The target was a bacterial VOC family protein.

Target sequence: MLTDHRAYATIPSANLSKAKTWYKEKLGLSPVSEDENGAIYHVGGGTGFLLYPTPNAGKAPNTLMSFGSTDVVADVKDLKKHGVVFEEYDMPGLKTVNSIASMGRFHAAWFRDADGNILAIGDEPN

Starting antibody Fv, numbered sequentially along each chain: VH: QVQLVQSGAEVKKPGSSVKVSCKASGYTDSYIAIEWVRQAPGQGLEWMGIIVPVDGEADYNQRFKGRVTITADESTSTAYMELSSLRSEDTAVYYCARGVSLFKYELALWGQGTLVTVSS VL: DIVMTQTPLSLSVTPGQPASISCRSSQSVFVFYGRTLLHWYLQKPGQSPQLLIYEVSNRASGVPDRFSGSGSGTDFTLKISRVEAEDVGVYYCMQTDFTSATFGQGTKLEIK

Here is the predicted structure of the unmutated complex.
Amino acid sequence: MLTDHRAYATIPSANLSKAKTWYKEKLGLSPVSEDENGAIYHVGGGTGFLLYPTPNAGKAPNTLMSFGSTDVVADVKDLKKHGVVFEEYDMPGLKTVNSIASMGRFHAAWFRDADGNILAIGDEPN
Amino acid sequence: QVQLVQSGAEVKKPGSSVKVSCKASGYTDSYIAIEWVRQAPGQGLEWMGIIVPVDGEADYNQRFKGRVTITADESTSTAYMELSSLRSEDTAVYYCARGVSLFKYELALWGQGTLVTVSS
Amino acid sequence: DIVMTQTPLSLSVTPGQPASISCRSSQSVFVFYGRTLLHWYLQKPGQSPQLLIYEVSNRASGVPDRFSGSGSGTDFTLKISRVEAEDVGVYYCMQTDFTSATFGQGTKLEIK
């Protein structure tokens, strides 16, 4: 039963060494293990992701992974201090102010990793 | 600790407009939405709308569409609710309310209420 | 549009006895993954509403453990295990999504 198994996000990178450096310097994340097939990261709540080599990195137009937050404004401010550059939007239904999109009660922000993969931070789902 | 302080009671004639203010005192976060709720005498609570002060984006209860305008002035930490074309049925206490933080969607903080009386 | 229906509309309870208030929605209450956005408020006589229970079953700060909430989908319940005189007032359920909200019509609780 898949309900008994952990799931991992799989995040592509065209330059694994550069990506690992970016994740450490910008997000404060280091792998728990790594080999020729990539790097495994553990983050909050027993969750994690695999950073793996492929030439197809950075081409998806959608968000690949999101981090849950109980204070998106504070977390965005902290990430900016570490050099993360956030996406800014100004379109119907999606407008950012100081990198934060608000939809009434809900808040989120988006950024790109070293390979141009779209990542997000938003209100914690649970 | 944030407190929501509303403007004083008003007496209005039918057909006029009223603008109620809601000022956040103490620490504030302009990303946290401010919501408006009214209560006619002897009646239940009725949700009117929501605004995010930092971007000025508002959404309304369809029952008030066309008559209610919710705005915010981030520089003064004040939200406003304006109700136009007043009728006697609009006699109510008007409340502003918000959450304590970005993540908390429930209305934990309430203003003291503003009585608006519509009579000739 | 979502309609929230509370039953009973009025409740008269002997002190120390339990009370139960039902809240039913015309369609499933919005769920943000694991968060069901259904809240309960108490308005004591002459006061602004105050938060009682948030997200179905979580007591707000300072709310006694004799208050509990439960439910899912369209059916929600607030229970008071032993009613006290200070519990007098009108109880409201509220559902929200990110940009809208609807209150139930309220349940008045009185001491018999």

All structures and binding changes were predicted by computation, and none was confirmed by measurement.

## Step 1: heavy 102 and 103

In this model, heavy p.Leu102Pro/p.Phe103Ser appeared to leave the binder worse at binding than the starting design, the first incumbent. In CDR-H3, Pro102 kept leucine's packing against target Val73 but not Asp71 or His107, while Ser103 kept target Thr70 but lost Glu124. New hydrogen bonds to target His107 and Asp123 apparently did not compensate, although neither replacement could be blamed individually.

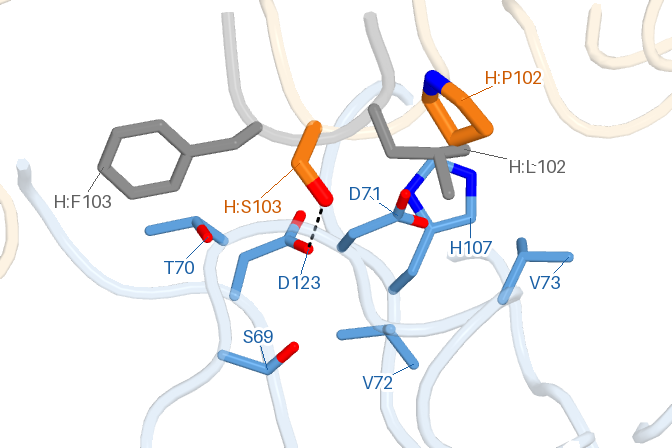
Heavy p.Leu102Pro/p.Phe103Ser near target Thr70, Val73 and His107, with old side chains gray, new ones orange and target residues blue. In every panel, a dashed line is a polar contact in that particular model; a bond that most other predictions lack is treated as absent in the text.

## Step 2: light 35 and 98

In the light p.Arg35Lys/p.Phe98Val variant, the binder's predicted hold was far weaker than the incumbent's. Arg35 in CDR-L1 had hydrogen-bonded to the target Glu124 backbone and lain against Pro125 and Asn126. Phe98 in CDR-L3 had covered target Met103 and Phe106. Shorter side chains might have missed these partners, but the variant could not be placed reliably.

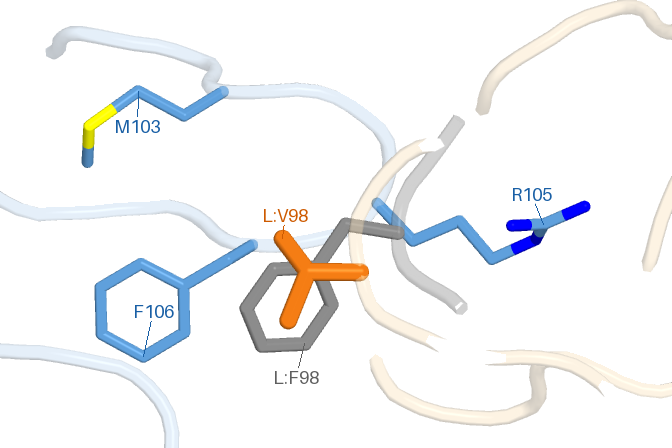
Light p.Phe98Val beside target Met103, Arg105 and Phe106.

## Step 3: light 33 and 97

Following light p.Tyr33Asp/p.Asp97Gln, the modelled complex showed severely impaired binding. Tyr33 in CDR-L1 had rested on target Pro125, and the backbone of Asp97 in CDR-L3 had hydrogen-bonded to target Arg105. The new contacts were uncertain. One possible cost was exchanging an aromatic ring for a negative charge near the target's acidic Asp123 and Glu124.

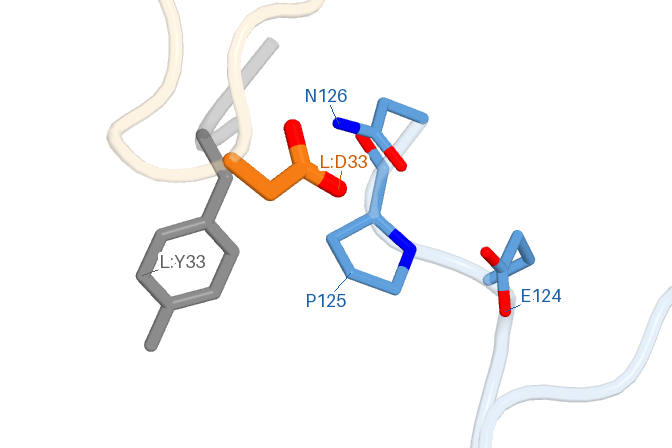
Light p.Tyr33Asp, overlaid on the incumbent's pose, near target Glu124, Pro125 and Asn126.

## Step 4: heavy 102 and light 99

Against the incumbent, the heavy p.Leu102Gln/light p.Thr99Ile variant lost on predicted affinity. Heavy Gln102 preserved leucine's packing and added hydrogen bonds to target Asp71 and His107, whereas light Ile99 only grazed target Met103, against which threonine had packed. Either that loosening or the cost of partly burying a polar amide could have outweighed the new bonds.

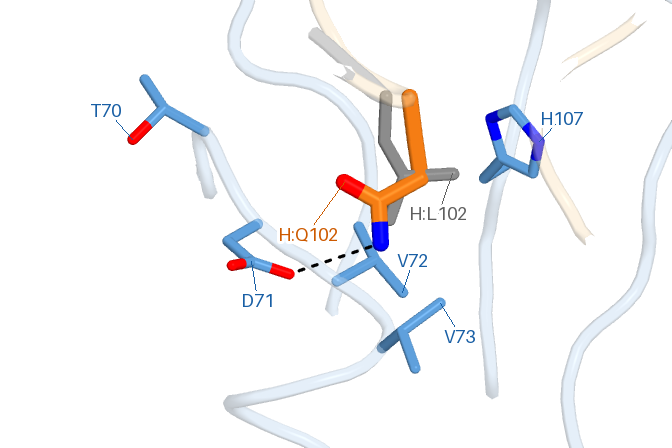
Heavy p.Leu102Gln beside target Asp71, Val73 and His107.

## Step 5: heavy 103

What heavy p.Phe103Leu did to computed binding was weaken it sharply. Leucine retained target Thr70 but exchanged Glu124 for Asp123 and Pro125. Elsewhere, hydrogen bonds disappeared between heavy Tyr105 and target Asp123, and between heavy Tyr31 and the target Val97 backbone. This conservative replacement thus seemed to disturb the interface well beyond its own site.

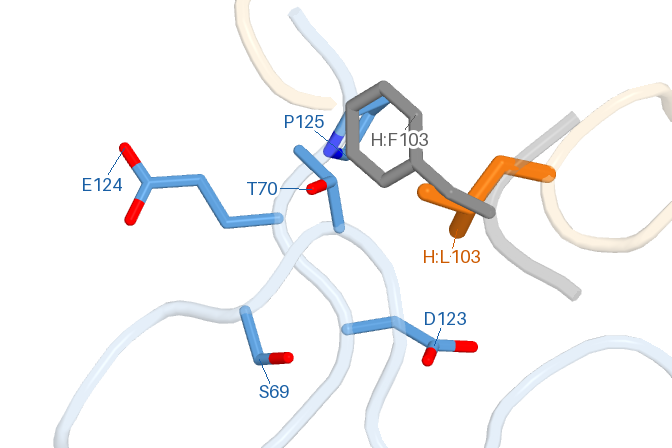
Heavy p.Phe103Leu among target Thr70, Asp123, Glu124 and Pro125.

## Step 6: heavy 105 and light 35

The heavy p.Tyr105Trp/light p.Arg35Thr variant was predicted to bind the target worse. In CDR-H3, tryptophan reached target Phe106 and the Arg105 backbone but, lacking tyrosine's hydroxyl, lost the hydrogen bond to Asp123. The short light Thr35 gave up the bond to target Glu124 and only skimmed Pro125 and Asn126. Either loss could have contributed.

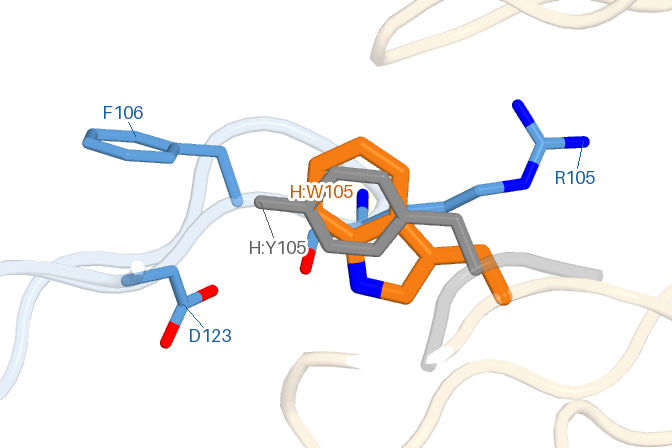
Heavy p.Tyr105Trp beside target Arg105, Phe106 and Asp123.

## Step 7: light 34

In this model, light p.Gly34Ala appeared to leave the binder better at binding the target. Alanine preserved glycine's backbone hydrogen bond to target Pro125 and added packing against Asn126. Its methyl group probably filled a small space and may have steadied CDR-L1. The variant became the incumbent.

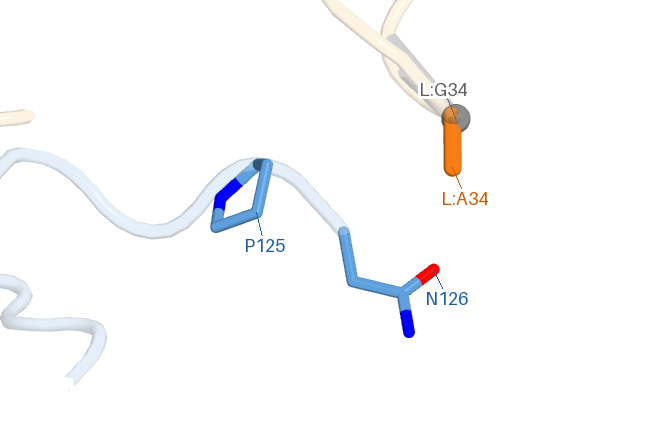
Light p.Gly34Ala beside target Pro125 and Asn126.

## Step 8: light 35

In the light p.Arg35Lys variant, the predicted hold was far weaker than the new incumbent's. Lysine still touched target Pro125 but lost Asn126 and the bond to the Glu124 backbone, and neighbouring light Ala34 lost its contacts too. Since the charge was unchanged, arginine's reach and hydrogen-bonding guanidinium group were probably what mattered.

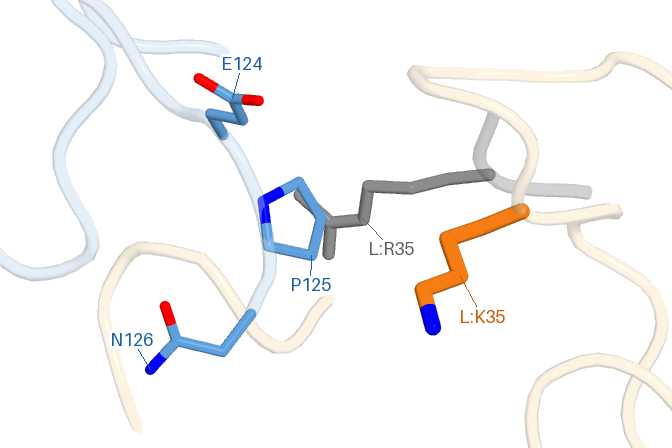
Light p.Arg35Lys near target Glu124, Pro125 and Asn126.

## Step 9: heavy 52 and 103

Following heavy p.Val52Thr/p.Phe103Lys, the complex showed greatly impaired computed binding. Thr52 in CDR-H2 kept target Ser102 but lost Gly104. Heavy Lys103 formed a salt bridge with target Glu124, where phenylalanine had packed, yet light Ala34 lost its hold on target Pro125 and Asn126. The new charge pair apparently could not offset these losses.

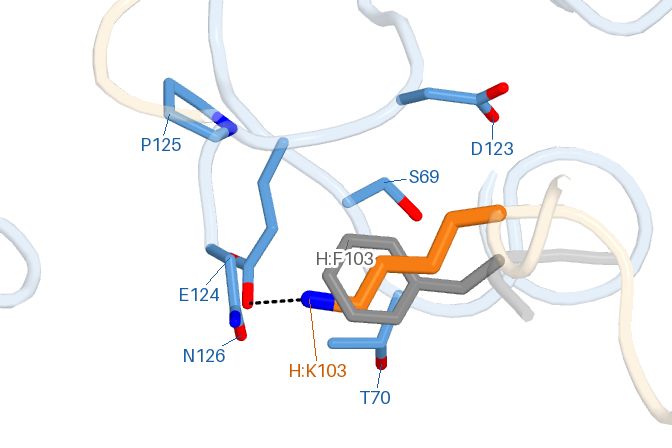
Heavy p.Phe103Lys near target Thr70, Asp123 and Glu124.

## Step 10: heavy 33 and 103

Against the incumbent, the heavy p.Ala33Pro/p.Phe103Ser variant won on predicted affinity. In CDR-H1, alanine had scarcely reached target Gly104, whereas proline packed against Arg105. Heavy Ser103 kept target Thr70 and traded Glu124 for Asp123. Proline's ring may have helped enclose the arginine, but neither replacement was tested alone, and the same serine had accompanied a loss in step 1. Both were carried forward with light Ala34.

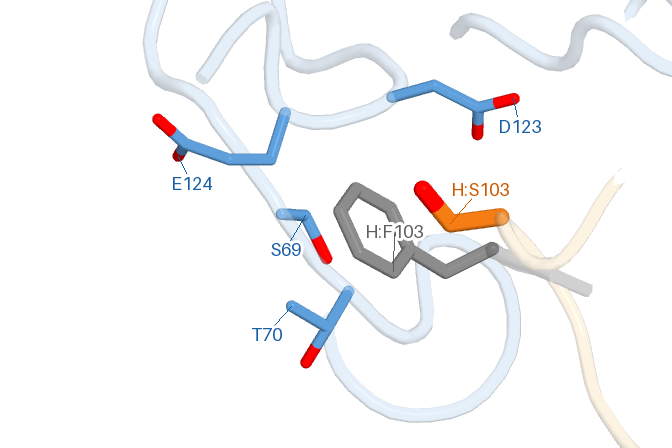
Heavy p.Phe103Ser near target Thr70, Asp123 and Glu124.

## Step 11: heavy 105

The predicted effect of heavy p.Tyr105Gln was to weaken binding greatly. Glutamine stayed against target Arg105 and bonded to its backbone, but lost tyrosine's packing and hydrogen bond with Asp123. Light Tyr33 and Ala34 also lost contacts with target Pro125. As in step 6, bonding to the arginine's backbone seemed a poor substitute for reaching the aspartate.

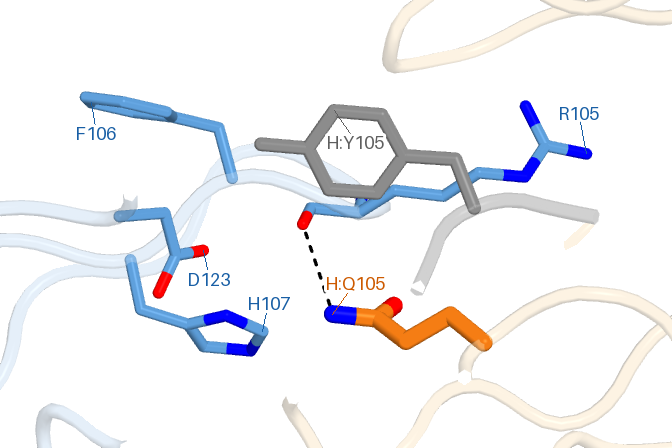
Heavy p.Tyr105Gln beside target Arg105 and Asp123.

## Step 12: heavy 31

The heavy p.Tyr31Gln variant was expected to bind the target far worse. Tyr31 in CDR-H1 had nestled against target Val73, Ile100 and His107 while hydrogen-bonding to the Val97 backbone. No dependable arrangement emerged for the variant, but a flexible amide was plausibly ill suited to this largely nonpolar patch.

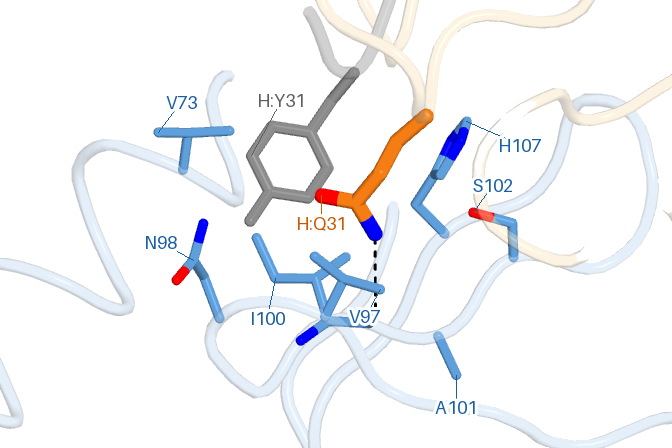
Heavy p.Tyr31Gln among target Val73, Val97, Ile100 and His107.

## Step 13: light 35

In this model, light p.Arg35Gly appeared to leave the binder worse at binding. Glycine lost the bond to target Glu124 and the packing against Pro125, and only brushed Asn126. Light Tyr33 gained contacts with target Phe106 and Asp123, perhaps explaining why the penalty was milder than lysine's, although the incumbents differed.

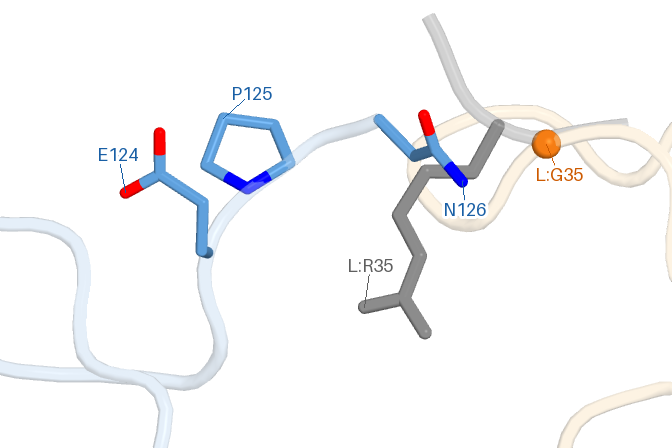
Light p.Arg35Gly near target Glu124, Pro125 and Asn126.

## Step 14: heavy 103

In the heavy p.Ser103Gly variant, the binder's modelled hold was weaker. Serine had packed against target Thr70 and Asp123, whereas glycine made only glancing contact with Asp123. Heavy Tyr105 also stopped packing against that aspartate, suggesting that even a small side chain helped support this part of CDR-H3.

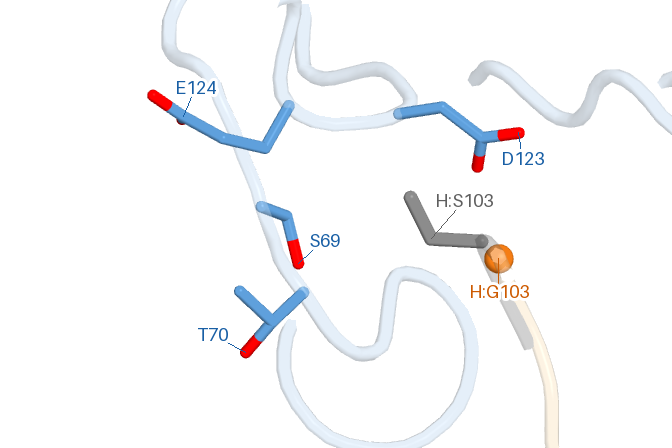
Heavy p.Ser103Gly near target Thr70 and Asp123.

## Step 15: heavy 102 and 105

Following heavy p.Leu102Pro/p.Tyr105Trp, the complex showed severely impaired predicted binding. Of leucine's target partners, proline kept only Val73, and tryptophan again bonded to the target Arg105 backbone while losing Asp123. Light Ala34 lost its contacts as well. Both replacements had appeared in earlier losing pairs, but their separate costs remained unresolved.

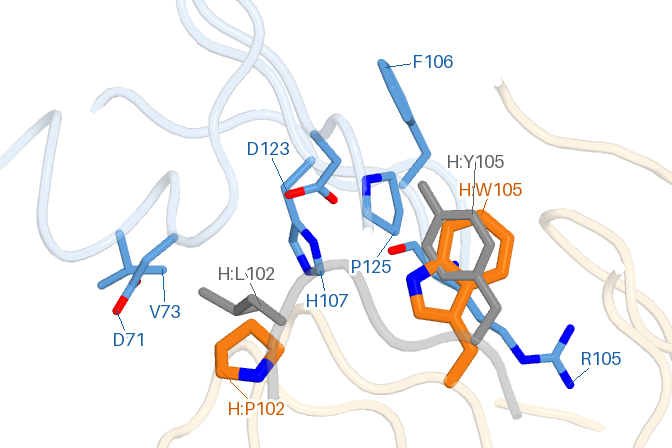
Heavy p.Leu102Pro/p.Tyr105Trp among target Val73, Arg105, His107 and Asp123.

## Step 16: light 100

Against the incumbent, the light p.Ser100Pro variant lost heavily on predicted affinity. The backbone of Ser100 in CDR-L3 had hydrogen-bonded to target Arg105. Proline restricts the backbone and lacks an amide hydrogen, so it may have distorted this loop, though the variant's placement was too uncertain to tell.

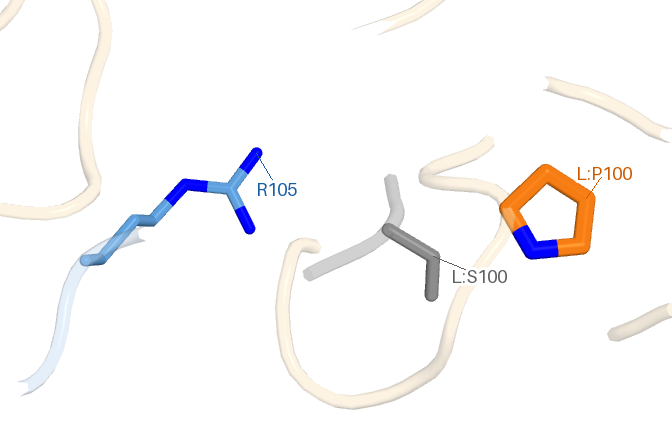
Light p.Ser100Pro, overlaid on the incumbent's pose, beside target Arg105.

## Final design and target preferences

The best design carried light p.Gly34Ala and heavy p.Ala33Pro/p.Phe103Ser. It was predicted to bind far better than the starting design, with a confidently modelled interface.

Final sequence: VH: QVQLVQSGAEVKKPGSSVKVSCKASGYTDSYIPIEWVRQAPGQGLEWMGIIVPVDGEADYNQRFKGRVTITADESTSTAYMELSSLRSEDTAVYYCARGVSLSKYELALWGQGTLVTVSS VL: DIVMTQTPLSLSVTPGQPASISCRSSQSVFVFYARTLLHWYLQKPGQSPQLLIYEVSNRASGVPDRFSGSGSGTDFTLKISRVEAEDVGVYYCMQTDFTSATFGQGTKLEIK

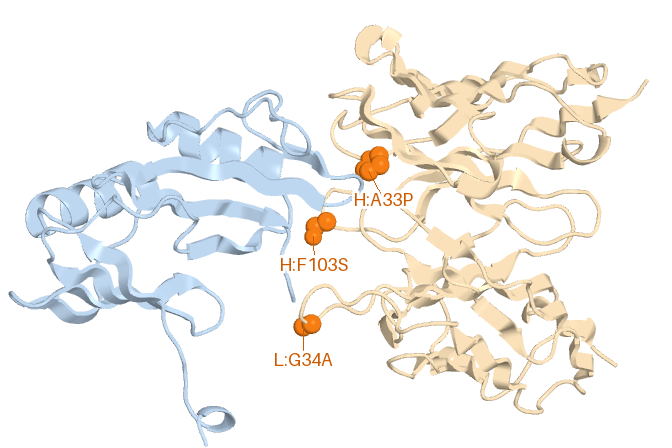
The final complex, with the target pale blue, the binder pale orange and the replaced side chains as orange spheres.

The predictions favored enclosing target Arg105 with a salt bridge from heavy Glu35, packing from heavy Pro33, Ile50 and Tyr105, and backbone hydrogen bonds from light Asp97, Phe98 and Ser100. Tyrosine suited heavy 31 and 105, apparently by combining ring packing with hydrogen bonds to target Val97 and Asp123, respectively. Hydrophobic heavy Leu102 covered target Val73 and His107, as light Phe98 did target Met103 and Phe106. Along target Glu124 to Asn126, the preferred light residues were an aromatic at 33, alanine at 34 and arginine at 35. Serine served at heavy 103 alongside heavy Pro33.

The predictions disfavored glutamine at heavy 31 or 105, leucine or glycine at heavy 103, lysine or glycine at light 35, and proline at light 100. Proline at heavy 102 and tryptophan at heavy 105 were suspect, though tested only in pairs. New hydrogen bonds or salt bridges generally did not repay the loss of established contacts.